How does a nanobody grip a surface where greasy side chains lie beside positive charges and polar backbone? It has to cover the hydrocarbon without leaving the polar groups short of partners. That is the problem posed by this site on a T9SS type A sorting domain-containing protein from Bacteroidota.

The target: MKRLLLIVFIALFSTVSEAQTRPLPLTGAQSSIVRFYPNPATSVINFDFQKDYEKGYSIQIFNAILGRKMYEQANMPERMNVNLSEFSRGIYIYQLRDKSGRMVESGKFQVAK

The starting nanobody: QVQLQESGGGLVQPGGSLRLSCAASGFTSGTIVMNWVRQAPGEGREWVSSIDWDNGWIYYADSVKGRFTIARDNVKNTLYLLMDSLKSDDTAVYYCARREFSTDGNLPATISWGQGTQVTVSS

Co-folded model of the target and the binder:
């Protein structure tokens, strides 16, 4: 009865995972202000401005699973390296802000340890 | 406001299988990550698996890797956990949890929890 209905429903969905139907973001591939690499990252991740660098950008990085802010940097340099020793494996979001404080870009990256 | 409802739990023998579902109702835009978390009697909550809602990046706890499969249906706003090769240590209440971030990066991330579904693995 209810077990048969559950089996049919789960079996149909278990053969097709939408997790695999959306291409993962390429390393800095979208029309982004910064390029970030590597992705997945292990020990470090770099953020390099691709265009129109000026002083006053800031970045925040959050653990997307736990929601915790893991890193922030005001007055970003044009090329920046972030140490990941305090980062567990998982999904992370960065948020880039211009000098007026407006969020102008966000992106996701993976930490694989 | 988002409401999450788990279903599909039950009693199963060791080595058996179960399929959990988590249906989301209400406003669901802005979902970043969906999670399965479990809590065994007398213990704290243990993270089981996560899926990035847009990109499909999947992570498992070491204790379930190779036995459990997380999946999603973005049209139905439904999260699944397929559990195979179940052991007595898998006995717990299983919760679905939704993580979202505000576009204002100064606000803390928010998490919504379901009510949980009981999974019991017993001979």
């Amino acid at each position: 009865m209810k077990r048969l209905l559950l089996i049919v429903f789960i079996a149909l969905f278990s053969t097709v995972s939408e997790a695999q139907t959306r291409p993962l973001p390429l390393t800095g591939a979208q029309s982004s202000i910064v390029r970030f690499y590597p992705n997945p990252a292990t020990s470090v991740i770099n953020f390099d401005f691709q265009k129109d660098y000026e002083k006053g950008y800031s970045i925040q990085i959050f653990n997307a699973i736990l929601g915790r802010k893991m890193y922030e940097q005001a007055n970003m340099p044009e090329r920046m390296n972030v140490n990941l020793s305090e980062f567990s494996r998982g999904i992370y979001i960065y948020q880039l802000r211009d000098k007026s404080g407006r969020m102008v870009e966000s992106g996701k990256f993976q930490v694989a340890k | 406001q988002v409401q999450l409802q788990e279903s599909g739990g039950g009693l199963v023998q060791p080595g058996g299988s179960l399929r959990l579902s988590c249906a989301a109702s209400g406003f669901t835009s802005g979902t970043i990550v969906m999670n399965w978390v479990r809590q065994a009697p007398g213990e704290g909550r243990e993270w089981v698996s996560s899926i990035d809602w847009d990109n499909g990046w999947i992570y498992y706890a070491d204790s379930v890797k190779g036995r459990f499969t997380i999946a999603r249906d973005n049209v139905k706003n439904t999260l699944y956990l397929l559990m195979d090769s179940l052991k007595s240590d898998d006995t717990a209440v299983y919760y679905c949890a939704r993580r979202e971030f505000s576009t204002d990066g100064n606000l803390p991330a928010t998490i919504s929890w379901g009510q949980g579904t009981q999974v019991t693995v017993s001979s």

Every structure and every verdict on binding here is computed, not measured. Residues are numbered sequentially along each chain, not by an antibody scheme, and all edits are to the binder.

Binder Asn35 grazes target Ile65, and Ser50 in CDR2 rests against it. Would an N35V/S50P variant bind better or worse than the start?

Worse; predicted binding drops, and the start is kept. The variant has no reliable pose, so contacts cannot explain the result. Proline may disturb the CDR2 strand, or valine may remove a useful polar group.

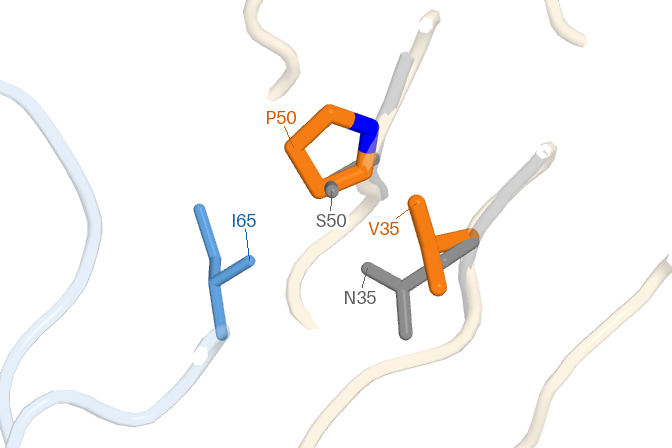
N35V/S50P laid onto the earlier pose near target Ile65, with old side chains gray, new ones orange and target residues blue. Dashes in these pictures mark polar contacts in a single prediction; the text goes by what most predictions agree on, which may be fewer bonds.

In CDR2, Gly56 has no steady partner, while Tyr59 lies against target Gly90, Ile91 and Gln110 and hydrogen-bonds to the last. Does G56W/Y59T strengthen or weaken the complex?

It weakens the modelled complex and is set aside. No dependable pose emerges. Threonine probably lacks the reach of tyrosine, and tryptophan may strain a turn that suits glycine.

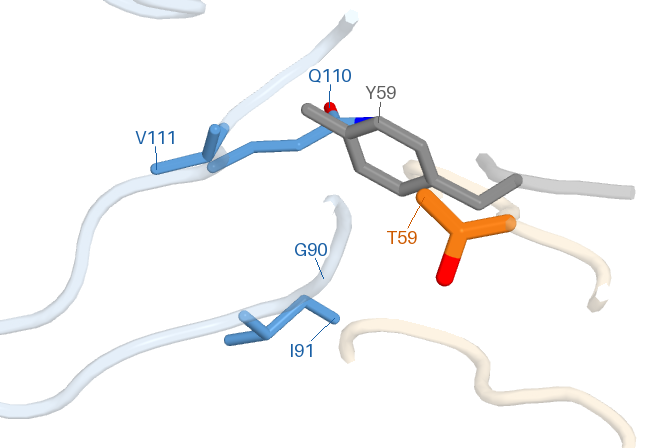
Y59T with target Gly90, Ile91, Gln110 and Val111.

Binder Ser50 meets target Ile65, and Trp57 in CDR2 spreads over target Ile91, Lys108, Phe109 and Gln110. Gain, loss or no change from S50F/W57N?

A predicted loss, so the start still stands. The binder cannot be placed with confidence. Plausibly, phenylalanine crowds a tight spot or asparagine gives up a broad packing surface.

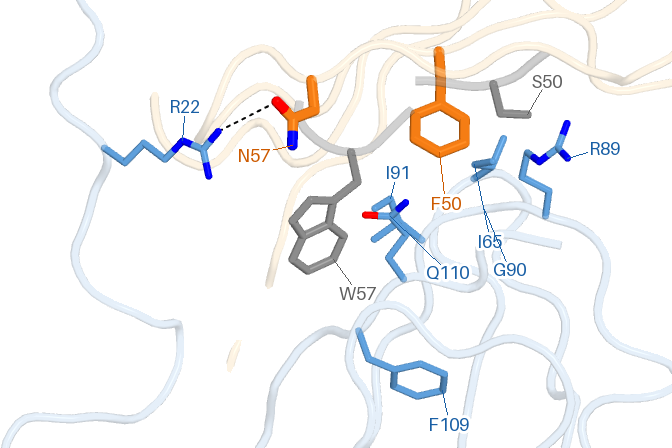
S50F/W57N with target residues including Ile65, Ile91, Phe109 and Gln110.

Neither Phe101 nor Asp104 in CDR3 touches the target consistently. In what direction, if any, would F101W/D104T move binding?

Sharply upward in the prediction, making this the best design so far. Trp101 settles against target Phe62, Ala64, Gly67 and Ile93 and hydrogen-bonds to the Ala64 backbone, while Thr104 only brushes target Met103. As the pose shifts, binder Ser102 gains a backbone hydrogen bond to target Gln95, and links to target Arg89 disappear. The indole, with its wide face and NH donor, looks like the main contributor, though this step does not separate the edits.

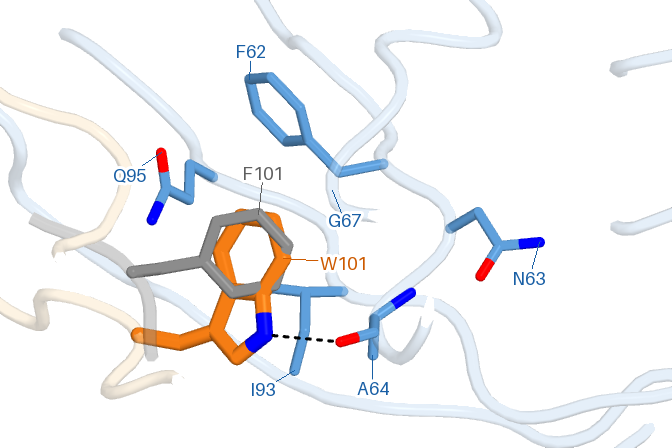
F101W among target Phe62, Ala64, Gly67 and Ile93.

Binder Ser50 still meets target Ile65, and Tyr59 now covers target Ile65, Gly90 and Ile91 while hydrogen-bonding to Gln110. Does S50L/Y59H bind better or worse than the best design so far?

Far worse by prediction, and it is dropped. Without a trustworthy pose, one can only suspect that leucine is too bulky or that the more polar histidine covers the isoleucines poorly.

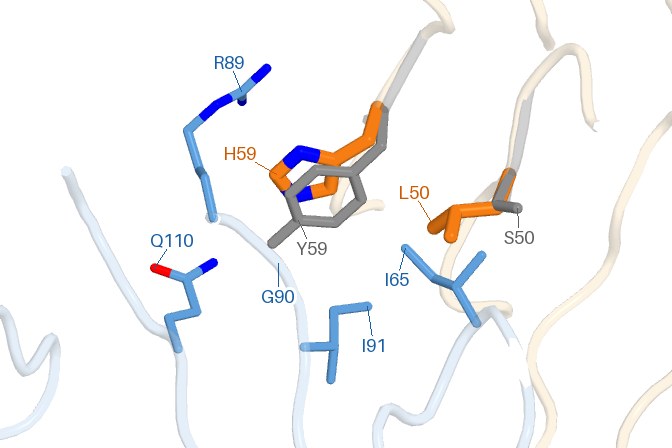
S50L/Y59H laid onto the earlier pose near target Ile65, Gly90, Ile91 and Gln110.

Binder Trp57 lies on target Ile91 and Gln110, and Trp101 on target Phe62, Ala64, Gly67 and Ile93. Does W57F/W101F strengthen or weaken the complex?

It greatly weakens the computed complex, so both tryptophans stay. In a shifted pose, Phe57 keeps only target Gln110, and Phe101 lies on target Ile93, Ser106 and Gly107, without the bond to Ala64. An aromatic ring alone seems insufficient at one or both positions.

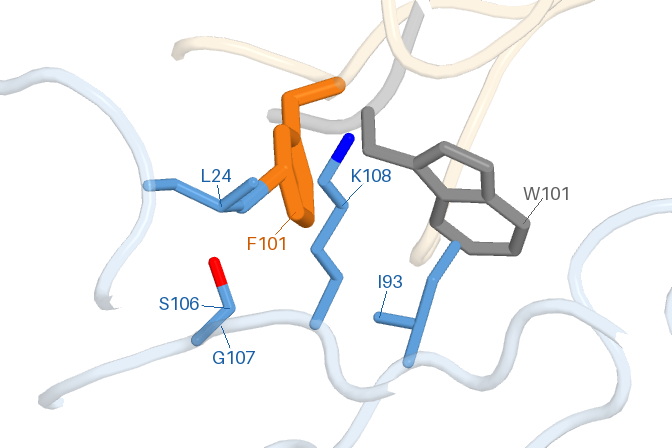
W101F near target Ile93, Ser106 and Gly107, with the old binder laid onto the new pose.

Binder Ser50 contacts target Ile65, and Gly105 in CDR3 makes a backbone hydrogen bond to target Arg97. Gain, loss or no change from S50P/G105K?

A large predicted loss; neither edit is kept. Pro50 still reaches target Ile65, but Lys105 loses the bond and merely skims target Met103. Binder Ser102 also lets go of target Gln95 and Met103. Lysine may reshape the loop or repel the arginine, although the proline, present in an earlier loss, could share the blame.

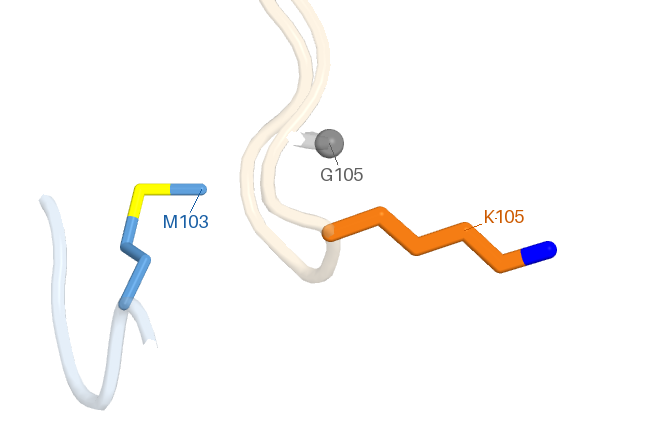
G105K beside target Met103.

Val33 in CDR1 sits against target Ala64 and Ile65, while Leu107 in CDR3 scarcely reaches target Arg97 and Met103. Which way, if any, would V33D/L107F move binding?

Steeply downward in the model, and the pair is discarded. There is no reliable pose to inspect. Burying a carboxylate against hydrocarbon is a likely cost, and the larger ring may also disturb CDR3.

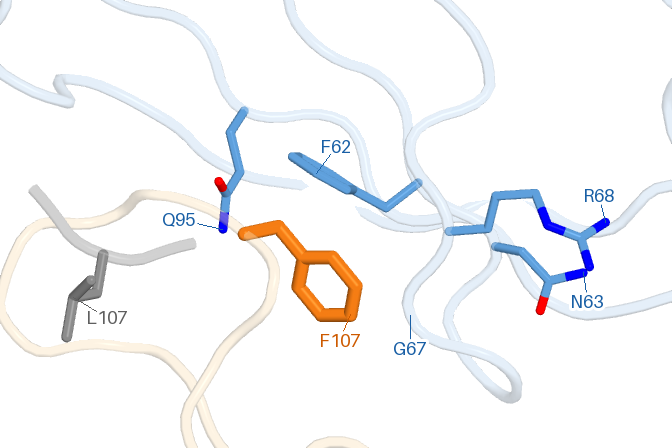
L107F laid onto the earlier pose near target Phe62, Asn63, Gly67, Arg68 and Gln95.

In CDR2, Asp52 touches target Ile91 and forms a salt bridge with target Lys108, which binder Asn55 only grazes. Would D52L/N55D bind better or worse?

Better; predicted binding improves, and this becomes the best design so far. Leu52 lies against target Ile91 and Lys108, and Asp55 takes over the salt bridge. The pose shifts, costing binder Tyr59 its hydrogen bond to target Gln110. The pair may suit both parts of lysine, its hydrocarbon stem and its charged tip.

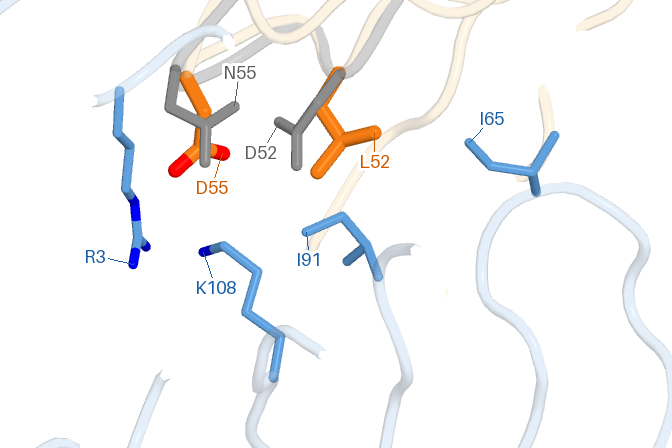
D52L/N55D near target Ile91 and Lys108, with the old binder laid onto the new pose.

Binder Val33 now rests on target Ile65, and binder Gly56 still has no regular contact. Does V33W/G56N strengthen or weaken the complex?

It is predicted to weaken it greatly and is not carried forward. Trp33 reaches target Ala64, Ile65 and Ile91, while Asn56 finds no steady partner. However, binder Thr31 leaves target Ile93, and binder Leu52 leaves target Ile91. The big ring may displace its neighbours, or the turn may need its glycine.

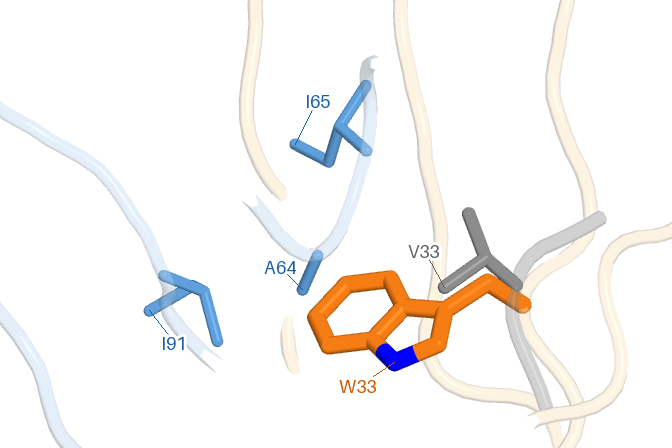
V33W with target Ala64, Ile65 and Ile91.

In CDR1, Thr31 touches target Ile93 and Val33 touches target Ile65. Gain, loss or no change from T31I/V33I?

Essentially no predicted change, so the best design so far stays. Ile31 adds target Gly107, Ile33 trades target Ile65 for Ala64, and binder Gly105 loses its bond to target Arg97. These similarly branched side chains appear tolerated, perhaps with small gains and losses cancelling.

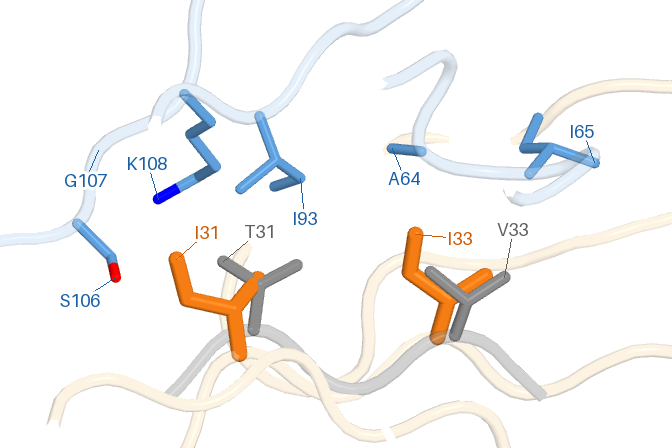
T31I/V33I with target Ala64, Ile65, Ile93 and Gly107.

Binder Thr31 lies on target Ile93, and Leu52 on target Ile91 and Lys108. In what direction, if any, would T31I/L52D move binding?

In neither; computed binding stays about level, and the edits are not adopted. Ile31 covers target Ile93, Ser106 and Gly107, and Asp52 regains its salt bridge to target Lys108. Leucine thus seems dispensable, hinting that Asp55 drives the earlier gain, unless Ile31 is masking a cost.

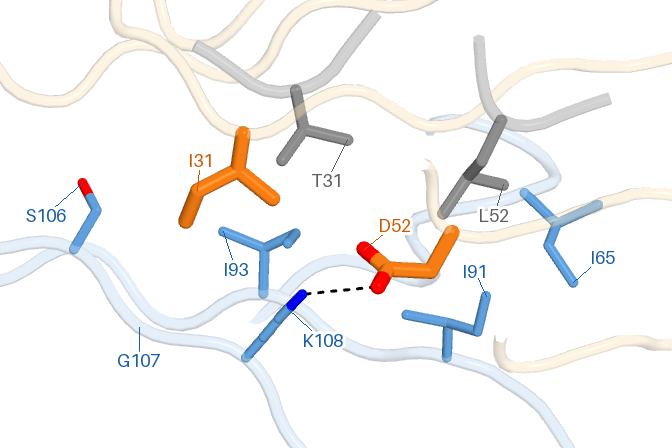
T31I/L52D with target Ile91, Ile93, Ser106, Gly107 and Lys108.

Binder Leu52 contacts target Ile91 and Lys108. Pro108 in CDR3 leans on target Phe62 and makes a backbone hydrogen bond to target Gln95. Is L52D/P108I a better or worse binder?

Much worse in the prediction, and it is dropped. Asp52 pairs with target Lys108 and Ile108 keeps the proline's contacts, but binder Gly105 and Asn106 lose their backbone bonds to target Arg97, and binder Ser102 leaves target Met103. Since the previous step tolerates L52D, the likelier cause is losing a proline that shapes CDR3.

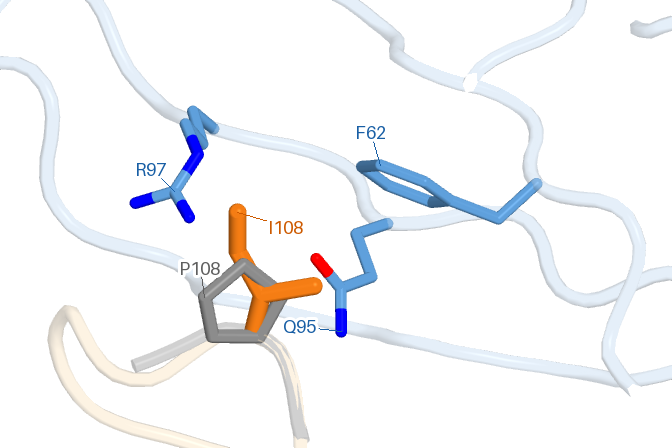
P108I near target Phe62, Gln95 and Arg97, with the old binder laid onto the new pose.

With Leu52 and Asp55 in place, binder Trp57 covers target Ile91, Lys108 and Gln110, and Trp101 still meets target Phe62, Ala64, Gly67 and Ile93. Does W57F/W101F strengthen or weaken this complex?

It again weakens the modelled complex severely and is rejected. Phe57 touches target Thr21 and Ile91. Phe101 holds target Phe62, Ala64 and Ile93 but loses Gly67 and the hydrogen bond to Ala64. Smaller rings and the missing NH donor are plausible causes.

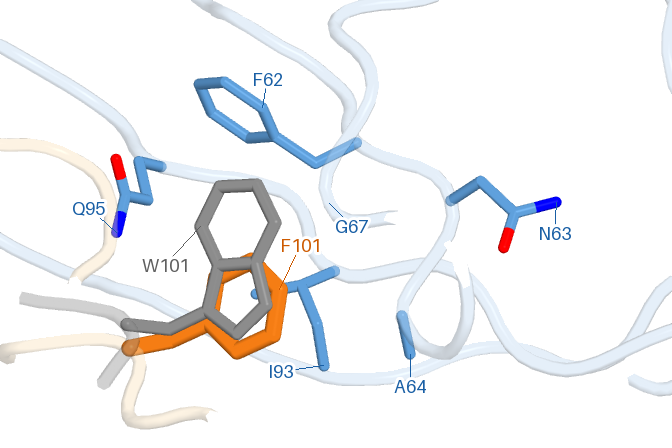
W101F among target Phe62, Ala64, Gly67 and Ile93.

In CDR3, Thr103 lightly brushes target Met103 and Ser106, while Pro108 engages target Phe62 and Gln95. Gain, loss or no change from T103F/P108A?

A computed loss, so neither edit stays. Phe103 rests on target Ser106 and Ala108 preserves both of the proline's contacts, leaving the result unexplained by contacts alone. A looser loop would fit both replacements of this proline.

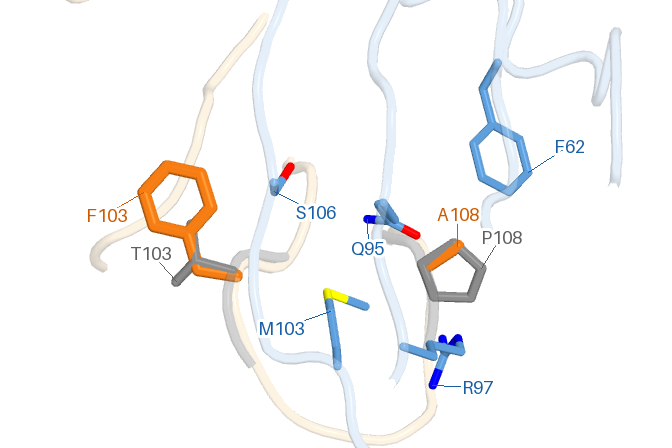
T103F/P108A with target Phe62, Gln95, Met103 and Ser106.

In CDR3, Arg99 lies against target Gly67, and Gly105 has its backbone bond to target Arg97. Which way, if any, would R99Q/G105Q move binding?

Far downward, as predicted, and the variant is set aside. Gln99 touches target Leu66 and hydrogen-bonds to its backbone, but Gln105 loses the bond to target Arg97 and barely reaches Met103. Binder Val33 and Ser102 lose packing too. The resemblance to G105K suggests a need for glycine rather than a charge effect alone, though neither step isolates it.

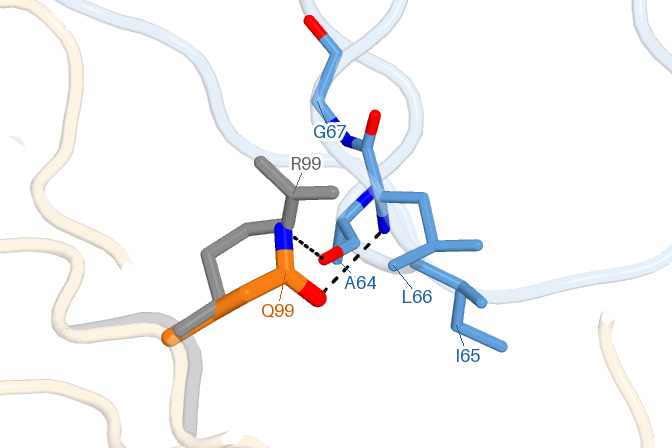
R99Q near target Ala64, Ile65, Leu66 and Gly67, with the old binder laid onto the new pose.

Binder Trp57 spans target Ile91, Lys108 and Gln110, and Trp101 occupies the patch around target Phe62 and Ala64. Would W57S/W101L bind better or worse?

Far worse; predicted binding collapses, and the edits are discarded. No convincing pose is found. Both replacements give up an indole's surface and donor, which probably matters here as it does with phenylalanine.

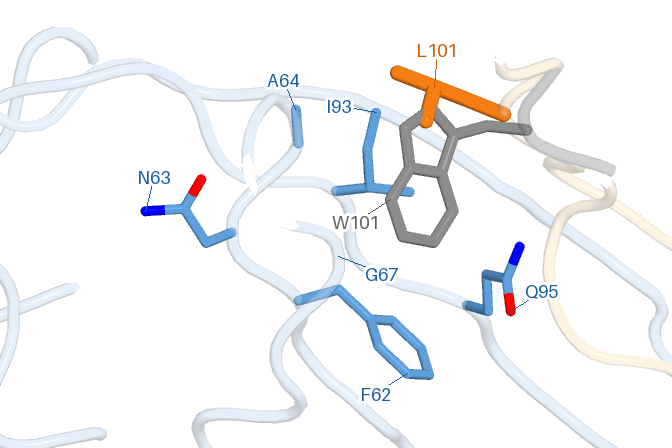
W101L laid onto the earlier pose near target Phe62, Ala64, Gly67 and Ile93.

The best design overall carries D52L/N55D/F101W/D104T and is predicted to bind far better than the start.

Its sequence: QVQLQESGGGLVQPGGSLRLSCAASGFTSGTIVMNWVRQAPGEGREWVSSILWDDGWIYYADSVKGRFTIARDNVKNTLYLLMDSLKSDDTAVYYCARREWSTTGNLPATISWGQGTQVTVSS

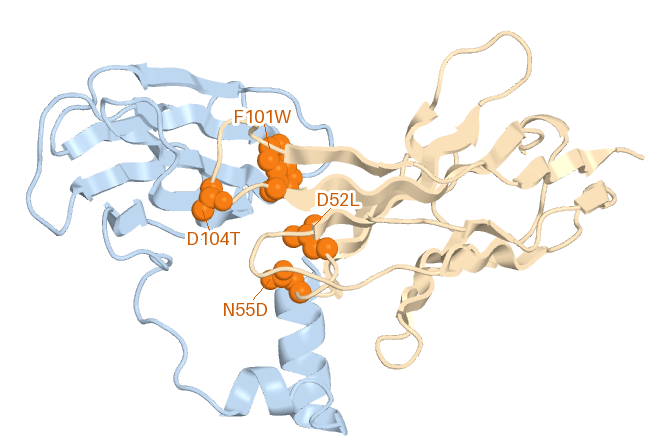
The whole final complex, with the target pale blue, the binder pale orange and side chains that differ from the start as orange spheres.

The predictions favor a binder that covers this target's hydrophobic patches and pairs with the polar groups beside them. They favor tryptophan at binder position 101, against target Phe62 and Ile93 and bonded to the Ala64 backbone, together with binder Trp57 and Tyr59 over target Ile91. Target Lys108 is well served by an aspartate at binder position 55, with either leucine or aspartate apparently acceptable at 52. Modest branched side chains suit binder positions 31 and 33, and small Ser50 suits the space beside target Ile65. Binder Gly105 and Pro108 seem to hold CDR3 where its backbone can bond to target Gln95 and Arg97.

Because the edits come in pairs, the warnings are inferences too. The predictions argue against shrinking the binder's interface aromatics, putting bulk or proline at 50, putting a negative charge or a large ring at 33, and replacing Gly56, Gly105 or Pro108.